Engineer: The target is the CRISPR-associated endoribonuclease Cas2 from a Leptospiraceae bacterium: MKNLWIISYDISNPKRLRKVAKFLEGYGTRIQESVFKVYVNDRDIEKIKWELTKKIEEIDSIFYFRFCNSCAERIQNQNPKLFQFDKDLTFRIF

The starting binder is a nanobody: QVQLQESGGGLVQAGGSLRLSCAASGYSISGLFMGWYRQAPGKEREFVAAISSVDVTFYADSVKGRFTISRDNAKNTVYLQMNSLKPEDTAVYYCAAILVEGRRERYWGQGTQVTVSS

Predicted structure:
């Protein structure tokens, strides 16, 4: 079962920042400078967490927010075309 | 603060097996990633295995198929079953508690020596 996850990070070093962003682009879509949305199952989010711990240092921080589908549909956004919950990623091209 | 104590190390012949234990106190491991690292003399500490809070496992290529990480949350303990041991597995093995959310932090045990004789 897949869920929407929002991944938010605070990384000051430009090389580490680029590595994290490039890695996350393989799973989902950037919605702000340091915020990604991914739609993944429990196994893949644990893999993402593990891989990201290897790319960051102790001064960096990263948070993971899981949304149920109905909760994700209620996320409000000043520009709705930048963020949209999509249960079927095969229909979404970014 | 989490405190980790490794046990189960020792001397073993090549091809043999050992089971390492890591008992945690001061904090429940059920919500943490737990891992094993090792350090041979003159080398950097290297990753061996990790297990997520939902039992997803990760292994270094050098130990895949030979080592198995597991956890028993009721005993607040993590295990490393080491089979088909080789002389190159000789190292001090360290248990780690790994916070993957918020600021990344790792907490280390004291280590346990594993020596594999040829």
């Amino acid at each position: 079962m897949k869920n929407l996850w929002i991944i938010s990070y605070d990384i000051s070093n430009p090389k580490r920042l680029r590595k994290v962003a490039k890695f996350l682009e393989g799973y989902g879509t950037r919605i702000q400078e340091s915020v990604f949305k991914v739609y993944v199952n429990d196994r893949d989010i644990e893999k993402i967490k593990w891989e990201l711990t290897k790319k960051i240092e102790e001064i960096d921080s990263i948070f993971y927010f899981r949304f149920c589908n109905s909760c994700a549909e209620r996320i409000q956004n000043q520009n709705p075309k930048l963020f949209q919950f999509d249960k079927d990623l095969t229909f979404r091209i970014f | 603060q989490v405190q980790l104590q490794e046990s189960g190390g020792g001397l073993v012949q090549a091809g043999g097996s050992l089971r390492l234990s890591c008992a945690a106190s001061g904090y429940s491991i059920s919500g943490l990633f737990m891992g094993w690292y090792r350090q041979a003399p003159g080398k950097e500490r290297e990753f061996v295995a990790a297990i997520s809070s939902v039992d997803v496992t990760f292994y270094a290529d050098s130990v895949k198929g030979r080592f198995t990480i597991s956890r028993d949350n009721a005993k607040n303990t993590v295990y490393l079953q080491m089979n088909s041991l080789k002389p190159e597995d000789t190292a001090v093995y360290y248990c780690a508690a790994i916070l993957v959310e918020g600021r990344r932090e790792r907490y280390w045990g004291q280590g346990t020596q594993v020596t594999v004789s040829s």

Where does it sit?

Analyst: On a helical stretch of the target running from R43 to T53, the loop from I56 to D60, and the strand from S61 to Y64. Numbering is sequential along each chain, with no antibody scheme. The structures and binding effects are all predictions, presumably sensible ones, and none is measured.

Engineer: One variant swaps F to L at position 33 in CDR1 and F to Y at position 58 in CDR2. F33 touches the target's E46, K49 and W50, and F58 its K47 and W50. What happens?

Analyst: The predicted effect is strongly negative, with no reliable binding pose. Both swaps alter rings beside the target's W50, which may disturb the fit, but neither can be blamed separately.

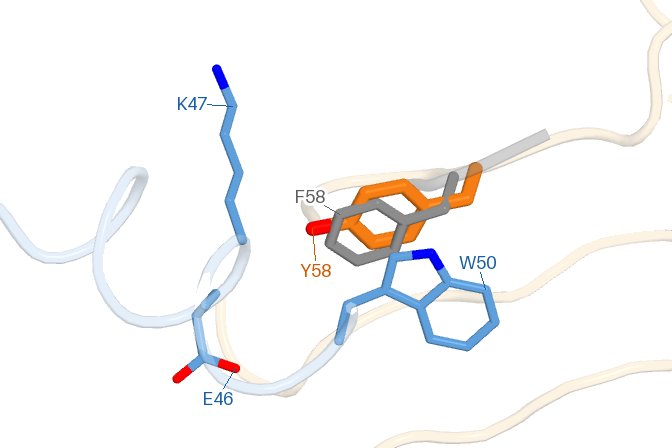
F to Y at position 58 near target E46, K47 and W50, with the old side chain gray, the new one orange and the target's residues blue. These views use one predicted model apiece and draw its polar contacts as dashes; the text goes by what most predictions agree on, which may be fewer bonds.

Engineer: From the start again, what about F to D at position 33, V to N at position 54 and F to Y at position 58? V54 rests against the target's E46.

Analyst: This variant underperforms badly in silico and cannot be placed with confidence. Two hydrophobic contacts turn polar and the remaining ring gains a hydroxyl, so several causes are plausible.

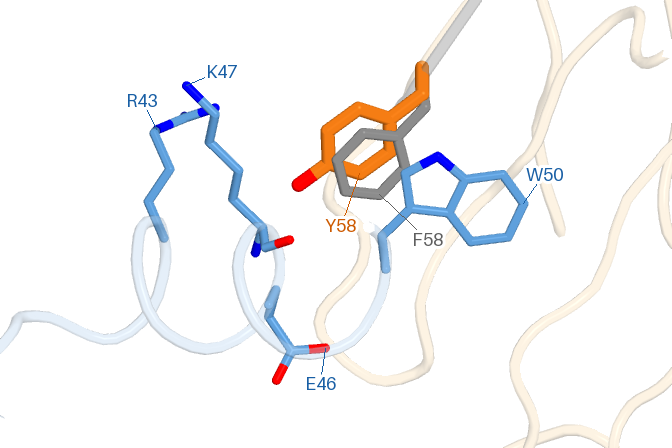
F to Y at position 58, laid onto the earlier design's pose, near target R43, E46, K47 and W50.

Engineer: Take S to Q at position 52, E to R at position 101 and G to D at position 102. S52 hydrogen-bonds to the target's E46, E101 lies against its Y64, and G102 pairs backbone to backbone with its I62.

Analyst: The predicted effect is large and negative, and the docking becomes uncertain. Two small residues grow while a charge reverses, and any of these could upset the fit.

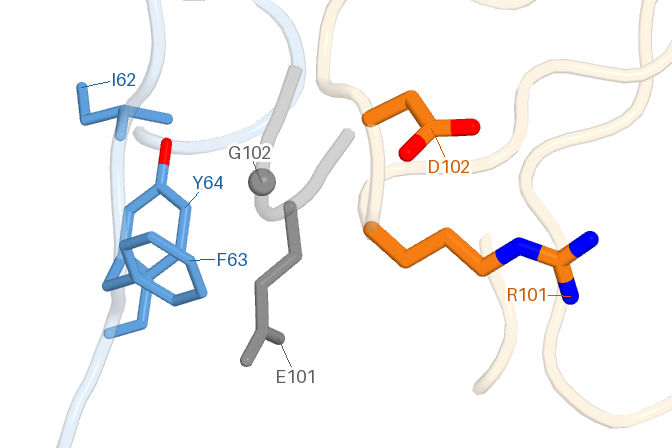
E to R at position 101 and G to D at position 102, laid onto the earlier design's pose, near target I62, F63 and Y64.

Engineer: And V to D at position 54, I to T at position 98 and E to R at position 101? Those residues touch the target's E46, W50 and Y64, respectively.

Analyst: It underperforms by a wide margin in silico, without a dependable pose. Aspartate might repel E46 and threonine offers W50 less hydrophobic surface, though the charge reversal could matter too.

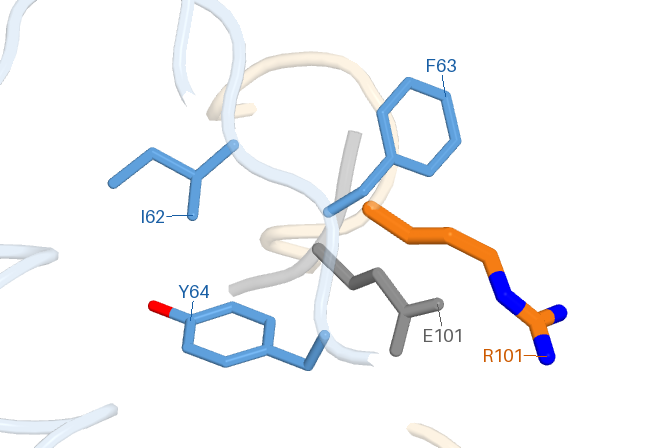
E to R at position 101 near target I62, F63 and Y64.

Engineer: Suppose we swap F to I at position 33 and R to P at position 104. F33 spans the target's E46, K49 and W50. R104 contacts its T53 and I56, hydrogen-bonds to the I56 backbone and forms a salt bridge with E57.

Analyst: The predicted effect is negative. I33 reaches only W50, while P104 lies against I56, E57 and E58 without either polar bond. The binder's R106 gains a hydrogen bond to the target's T53 backbone, but V100 loses target K49, E101 loses Y64 and R103 loses E58. Proline may reshape CDR3, although the missing ring could also contribute.

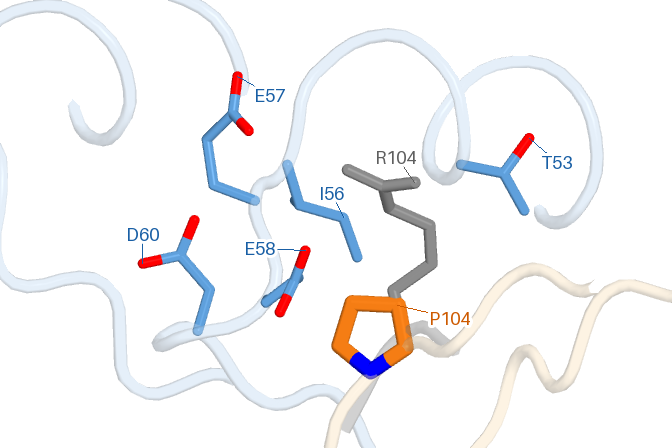
R to P at position 104 near target T53, I56, E57, E58 and D60.

Engineer: How does R to Q at position 103 fare alone? R103 hydrogen-bonds to the backbone of the target's E58.

Analyst: The predicted effect is neutral, so the start remains the running best. Q103 makes the same bond, suggesting that this contact does not need a positive charge.

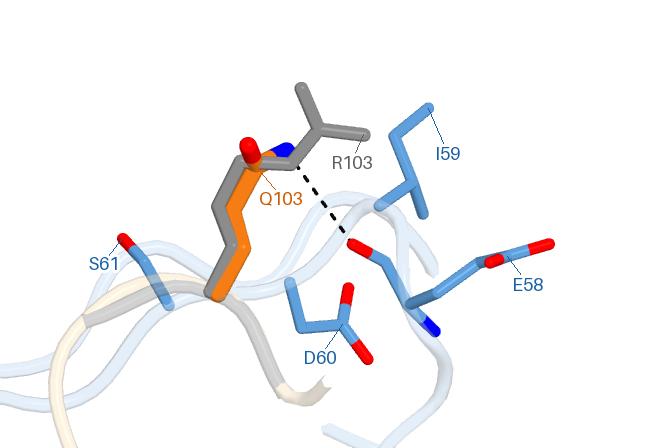
R to Q at position 103 near target E58, I59, D60 and S61.

Engineer: Consider F to I at position 33 with V to A at position 54. Both original residues touch the target's E46, and F33 also its K49 and W50.

Analyst: That pair underperforms in silico. A54 still meets E46, but I33 keeps only W50, and the binder's I98 loses its own contact with that tryptophan. The binder's R104 adds a hydrogen bond to the target's T53 backbone, which apparently cannot offset the thinner packing.

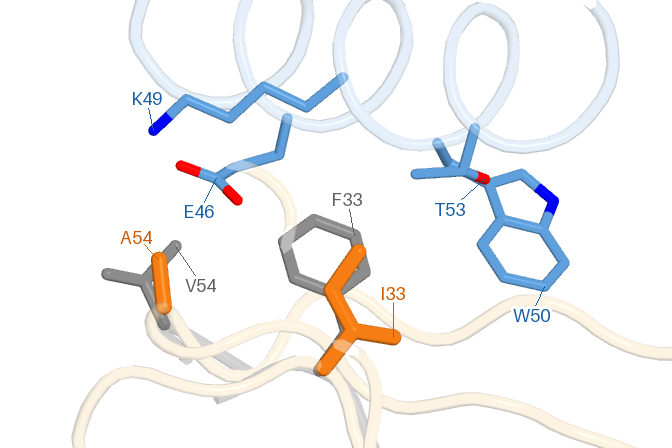
F to I at position 33 and V to A at position 54 near target E46, K49, W50 and T53.

Engineer: What about just G to S at position 102, where the backbone bonds to the target's I62?

Analyst: Even this small addition has a strongly negative predicted effect, leaving no trustworthy pose. Glycine probably allows a close approach to the target's strand, or a backbone shape, that a side chain would hinder.

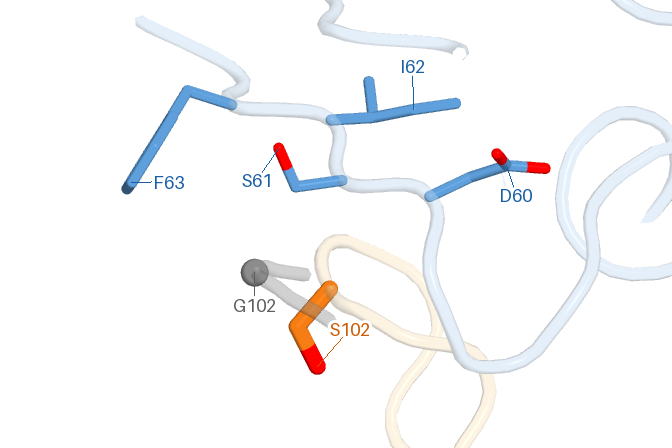
G to S at position 102 near target D60, S61, I62 and F63.

Engineer: And F to D at position 33 by itself, replacing the ring against the target's E46, K49 and W50?

Analyst: It underperforms severely in silico, with no settled placement. Aspartate could in principle pair with K49, but it likely strips cover from W50 and puts a negative charge near E46.

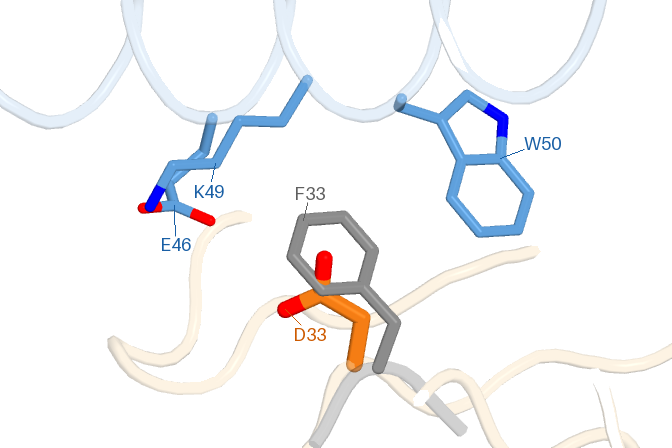
F to D at position 33 near target E46, K49 and W50.

Engineer: Another variant has S to Y at position 53, F to K at position 58 and R to H at position 103. The binder's S53 only grazes the target's E46, F58 lies on K47 and W50, and R103 bonds to the E58 backbone.

Analyst: The predicted effect is heavily negative, and the pose is uncertain. Trading a ring for a positive charge beside the target's K47 is a plausible cause, but the swaps cannot be separated.

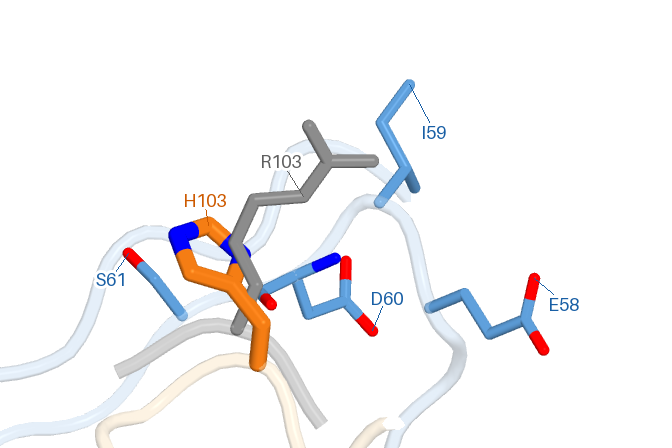
R to H at position 103, laid onto the earlier design's pose, near target E58, I59, D60 and S61.

Engineer: What does F to V at position 58 do alone, at that contact with the target's K47 and W50?

Analyst: It underperforms in silico, and no convincing pose emerges. Valine is hydrophobic but short, so reach or a flat aromatic face seems to matter here.

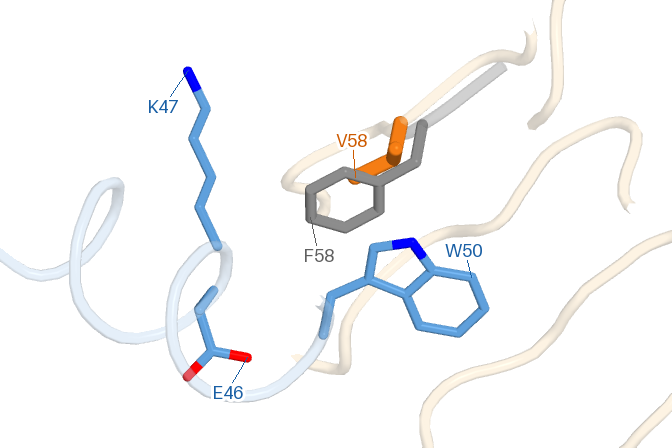
F to V at position 58 near target E46, K47 and W50.

Engineer: Now V to E at position 56, E to L at position 101 and R to Y at position 103. V56 touches the target's R43 and E46, E101 its Y64, and R103 the E58 backbone.

Analyst: A large negative effect is predicted, with the binder's placement unresolved. Glutamate might attract R43 yet repel E46, and the two CDR3 swaps leave the cause open.

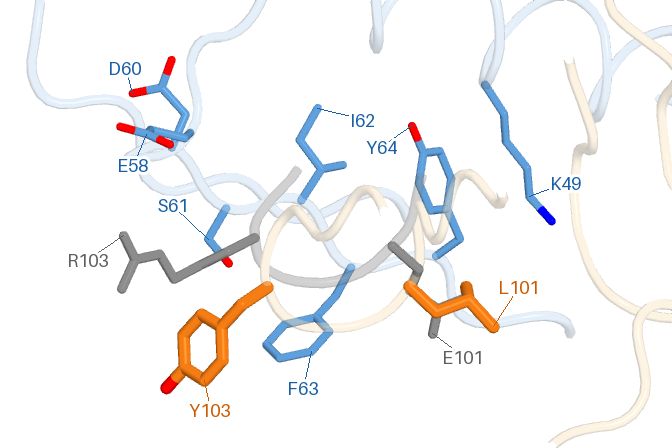
R to Y at position 103 and E to L at position 101 near target K49, E58, D60 and the S61 to Y64 strand.

Engineer: What about D to G at position 55 and E to R at position 105? Neither original residue has a lasting contact with the target.

Analyst: This variant outperforms the start in silico and becomes the running best, so both swaps carry forward. G55 makes no steady contact, and R105 just brushes the target's E58. The binder's R104 gains a hydrogen bond to the target's T53 backbone, while R103 loses its bond to E58. A less negative binder may suit the target's acidic E57, E58 and D60, though neither swap is isolated.

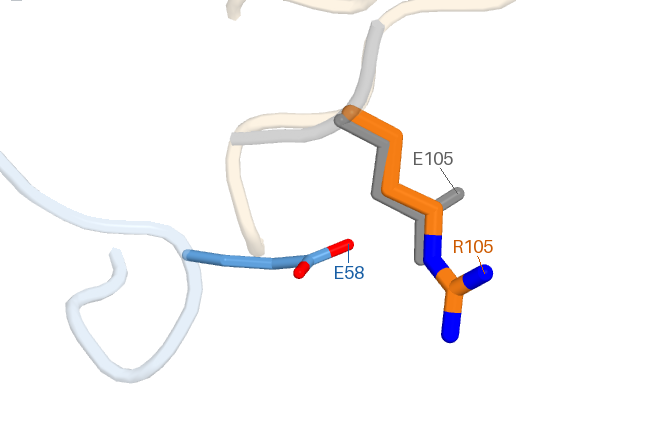
E to R at position 105 near target E58.

Engineer: On that background, take F to M at position 33, E to R at position 101 and G to V at position 102. F33 sits against the target's helix, E101 now has a salt bridge with its K49 besides touching Y64, and G102 bonds to I62.

Analyst: Against the running best, the predicted effect is sharply negative, and no firm pose remains. Valine may be enough to explain it, since even serine fares poorly at 102. Arginine would also face a like charge in K49.

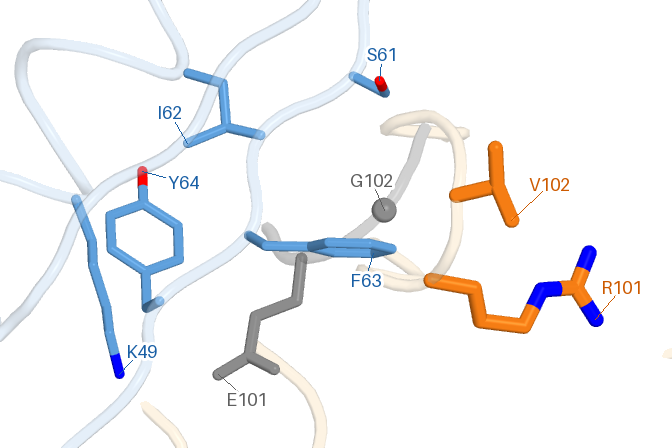
G to V at position 102 and E to R at position 101 near target K49, S61, I62, F63 and Y64.

Engineer: How about S to R at position 52? The serine nestles against the target's E46 and hydrogen-bonds to it.

Analyst: It greatly underperforms in silico and lacks a credible pose. The charge complements E46, but arginine is probably too long for a space that serine already fills.

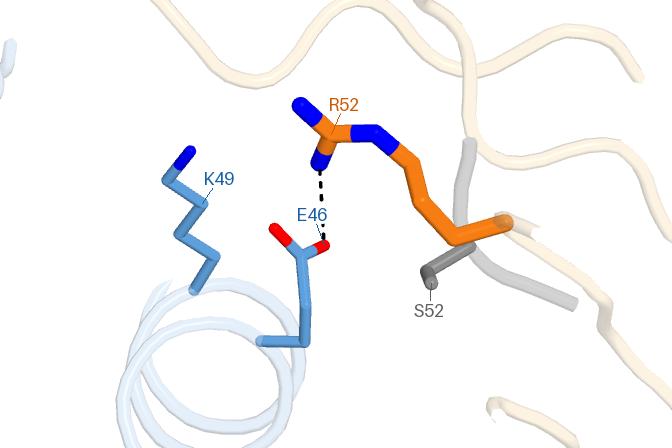
S to R at position 52 near target E46 and K49.

Engineer: Next come S to N at position 28, L to R at position 99 and R to V at position 106. None of the three holds a steady target contact beforehand.

Analyst: The predicted effect is positive, and all three join the running best. N28 and R99 still make no steady contact, and V106 lightly touches the target's E58. The binder's R104 gains a hydrogen bond to target T53, but loses its packing there and its salt bridge with E57. These contacts do not clearly explain the gain.

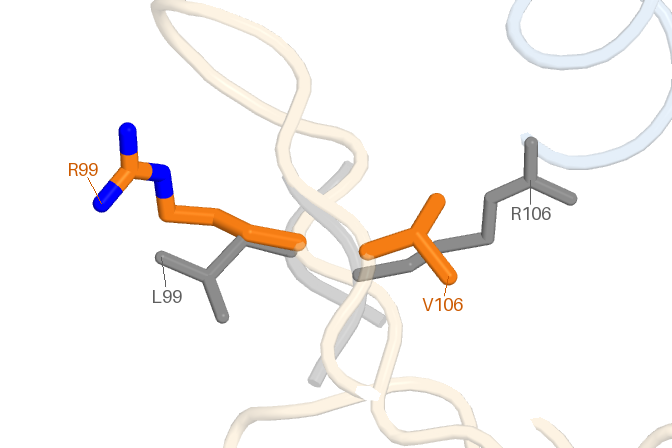
R to V at position 106 and L to R at position 99, with no target residue close enough to be drawn.

Engineer: What about F to I at position 33 alone? In the running best, the ring touches the target's K49 and W50.

Analyst: The variant underperforms in silico. I33 keeps W50 but misses K49, and the binder's I98 loses W50 too. With the swap isolated, the ring appears to both cover the helix and support neighboring packing.

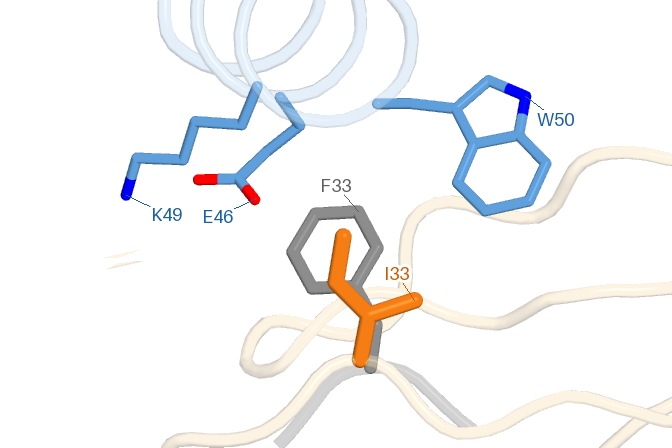
F to I at position 33 near target E46, K49 and W50.

Engineer: And R to F at position 104? The arginine now hydrogen-bonds to the target's T53, including its backbone, and leans on I56 and E57.

Analyst: It outperforms the running best in silico and takes its place. F104 packs against T53, I56, E57 and E58, and its backbone bonds to that of the target's D60. The binder's F58 also picks up target E46. A broad ring seems to fit this junction of helix and loop better than a flexible charged chain, despite the acids nearby.

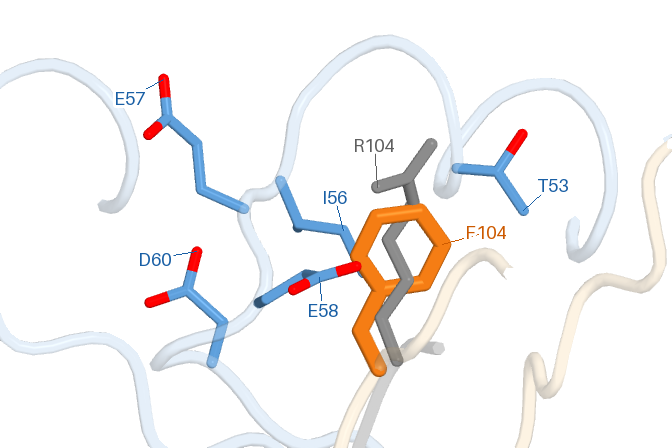
R to F at position 104 near target T53, I56, E57, E58 and D60.

Engineer: With F104 in place, what about F to R at position 58? That ring touches the target's E46, K47 and W50.

Analyst: The predicted effect is strongly negative. R58 still reaches K47 and W50 but misses E46. The binder's S52 stops packing against target E46, V56 loses R43 and I98 loses W50. Arginine probably replaces the flat ring poorly and may be repelled by K47, loosening the surrounding interface.

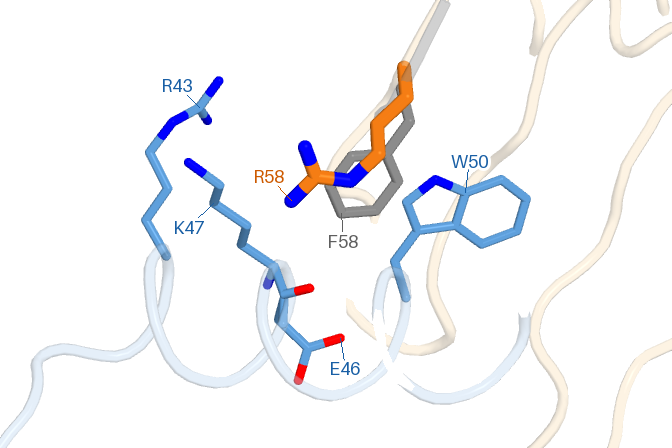
F to R at position 58 near target R43, E46, K47 and W50.

Engineer: Which design is best overall?

Analyst: The one combining N28, G55, R99, F104, R105 and V106. It far outperforms the start in silico and has a confidently modelled interface, in which the binder's R103, R105 and V106 all hydrogen-bond to the target's E58.

Its sequence is: QVQLQESGGGLVQAGGSLRLSCAASGYNISGLFMGWYRQAPGKEREFVAAISSVGVTFYADSVKGRFTISRDNAKNTVYLQMNSLKPEDTAVYYCAAIRVEGRFRVYWGQGTQVTVSS

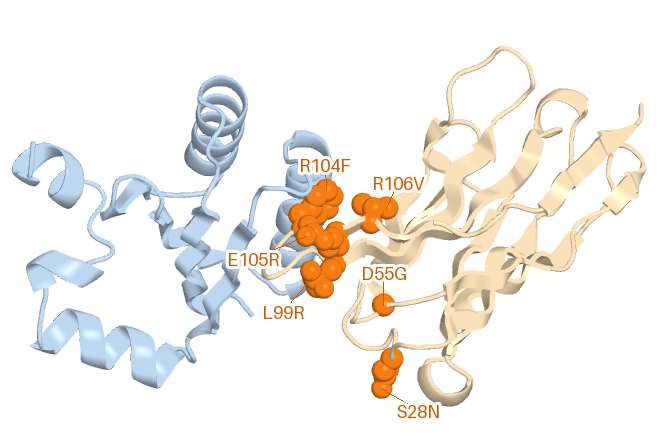
The whole final complex, with the target pale blue, the binder pale orange and side chains that differ from the start as orange spheres.

Engineer: So what does this target want from a binder?

Analyst: The predictions favor a hydrophobic cradle around the target's W50, built from the binder's F33, F47, A50, F58 and I98. Phenylalanine is preferred at 33 and 58, where shorter aliphatic or charged replacements fare poorly. Beside the target's E46, they favor a small hydrogen-bonding serine at 52 over a long arginine, with V54 and V56 packing alongside.

In CDR3, they favor glycine at 102 for backbone pairing with the target's I62, and phenylalanine at 104 against its T53 and the adjoining loop. Position 103 accepts glutamine about as well as arginine. The binder's E101 pairs with target K49, though it is never changed alone. Less negative charge at 55 and 105, taken together, also looks helpful. The things to avoid are losing the rings around W50, adding a side chain at 102, and forcing a charged residue into a snug site because an opposite charge lies nearby.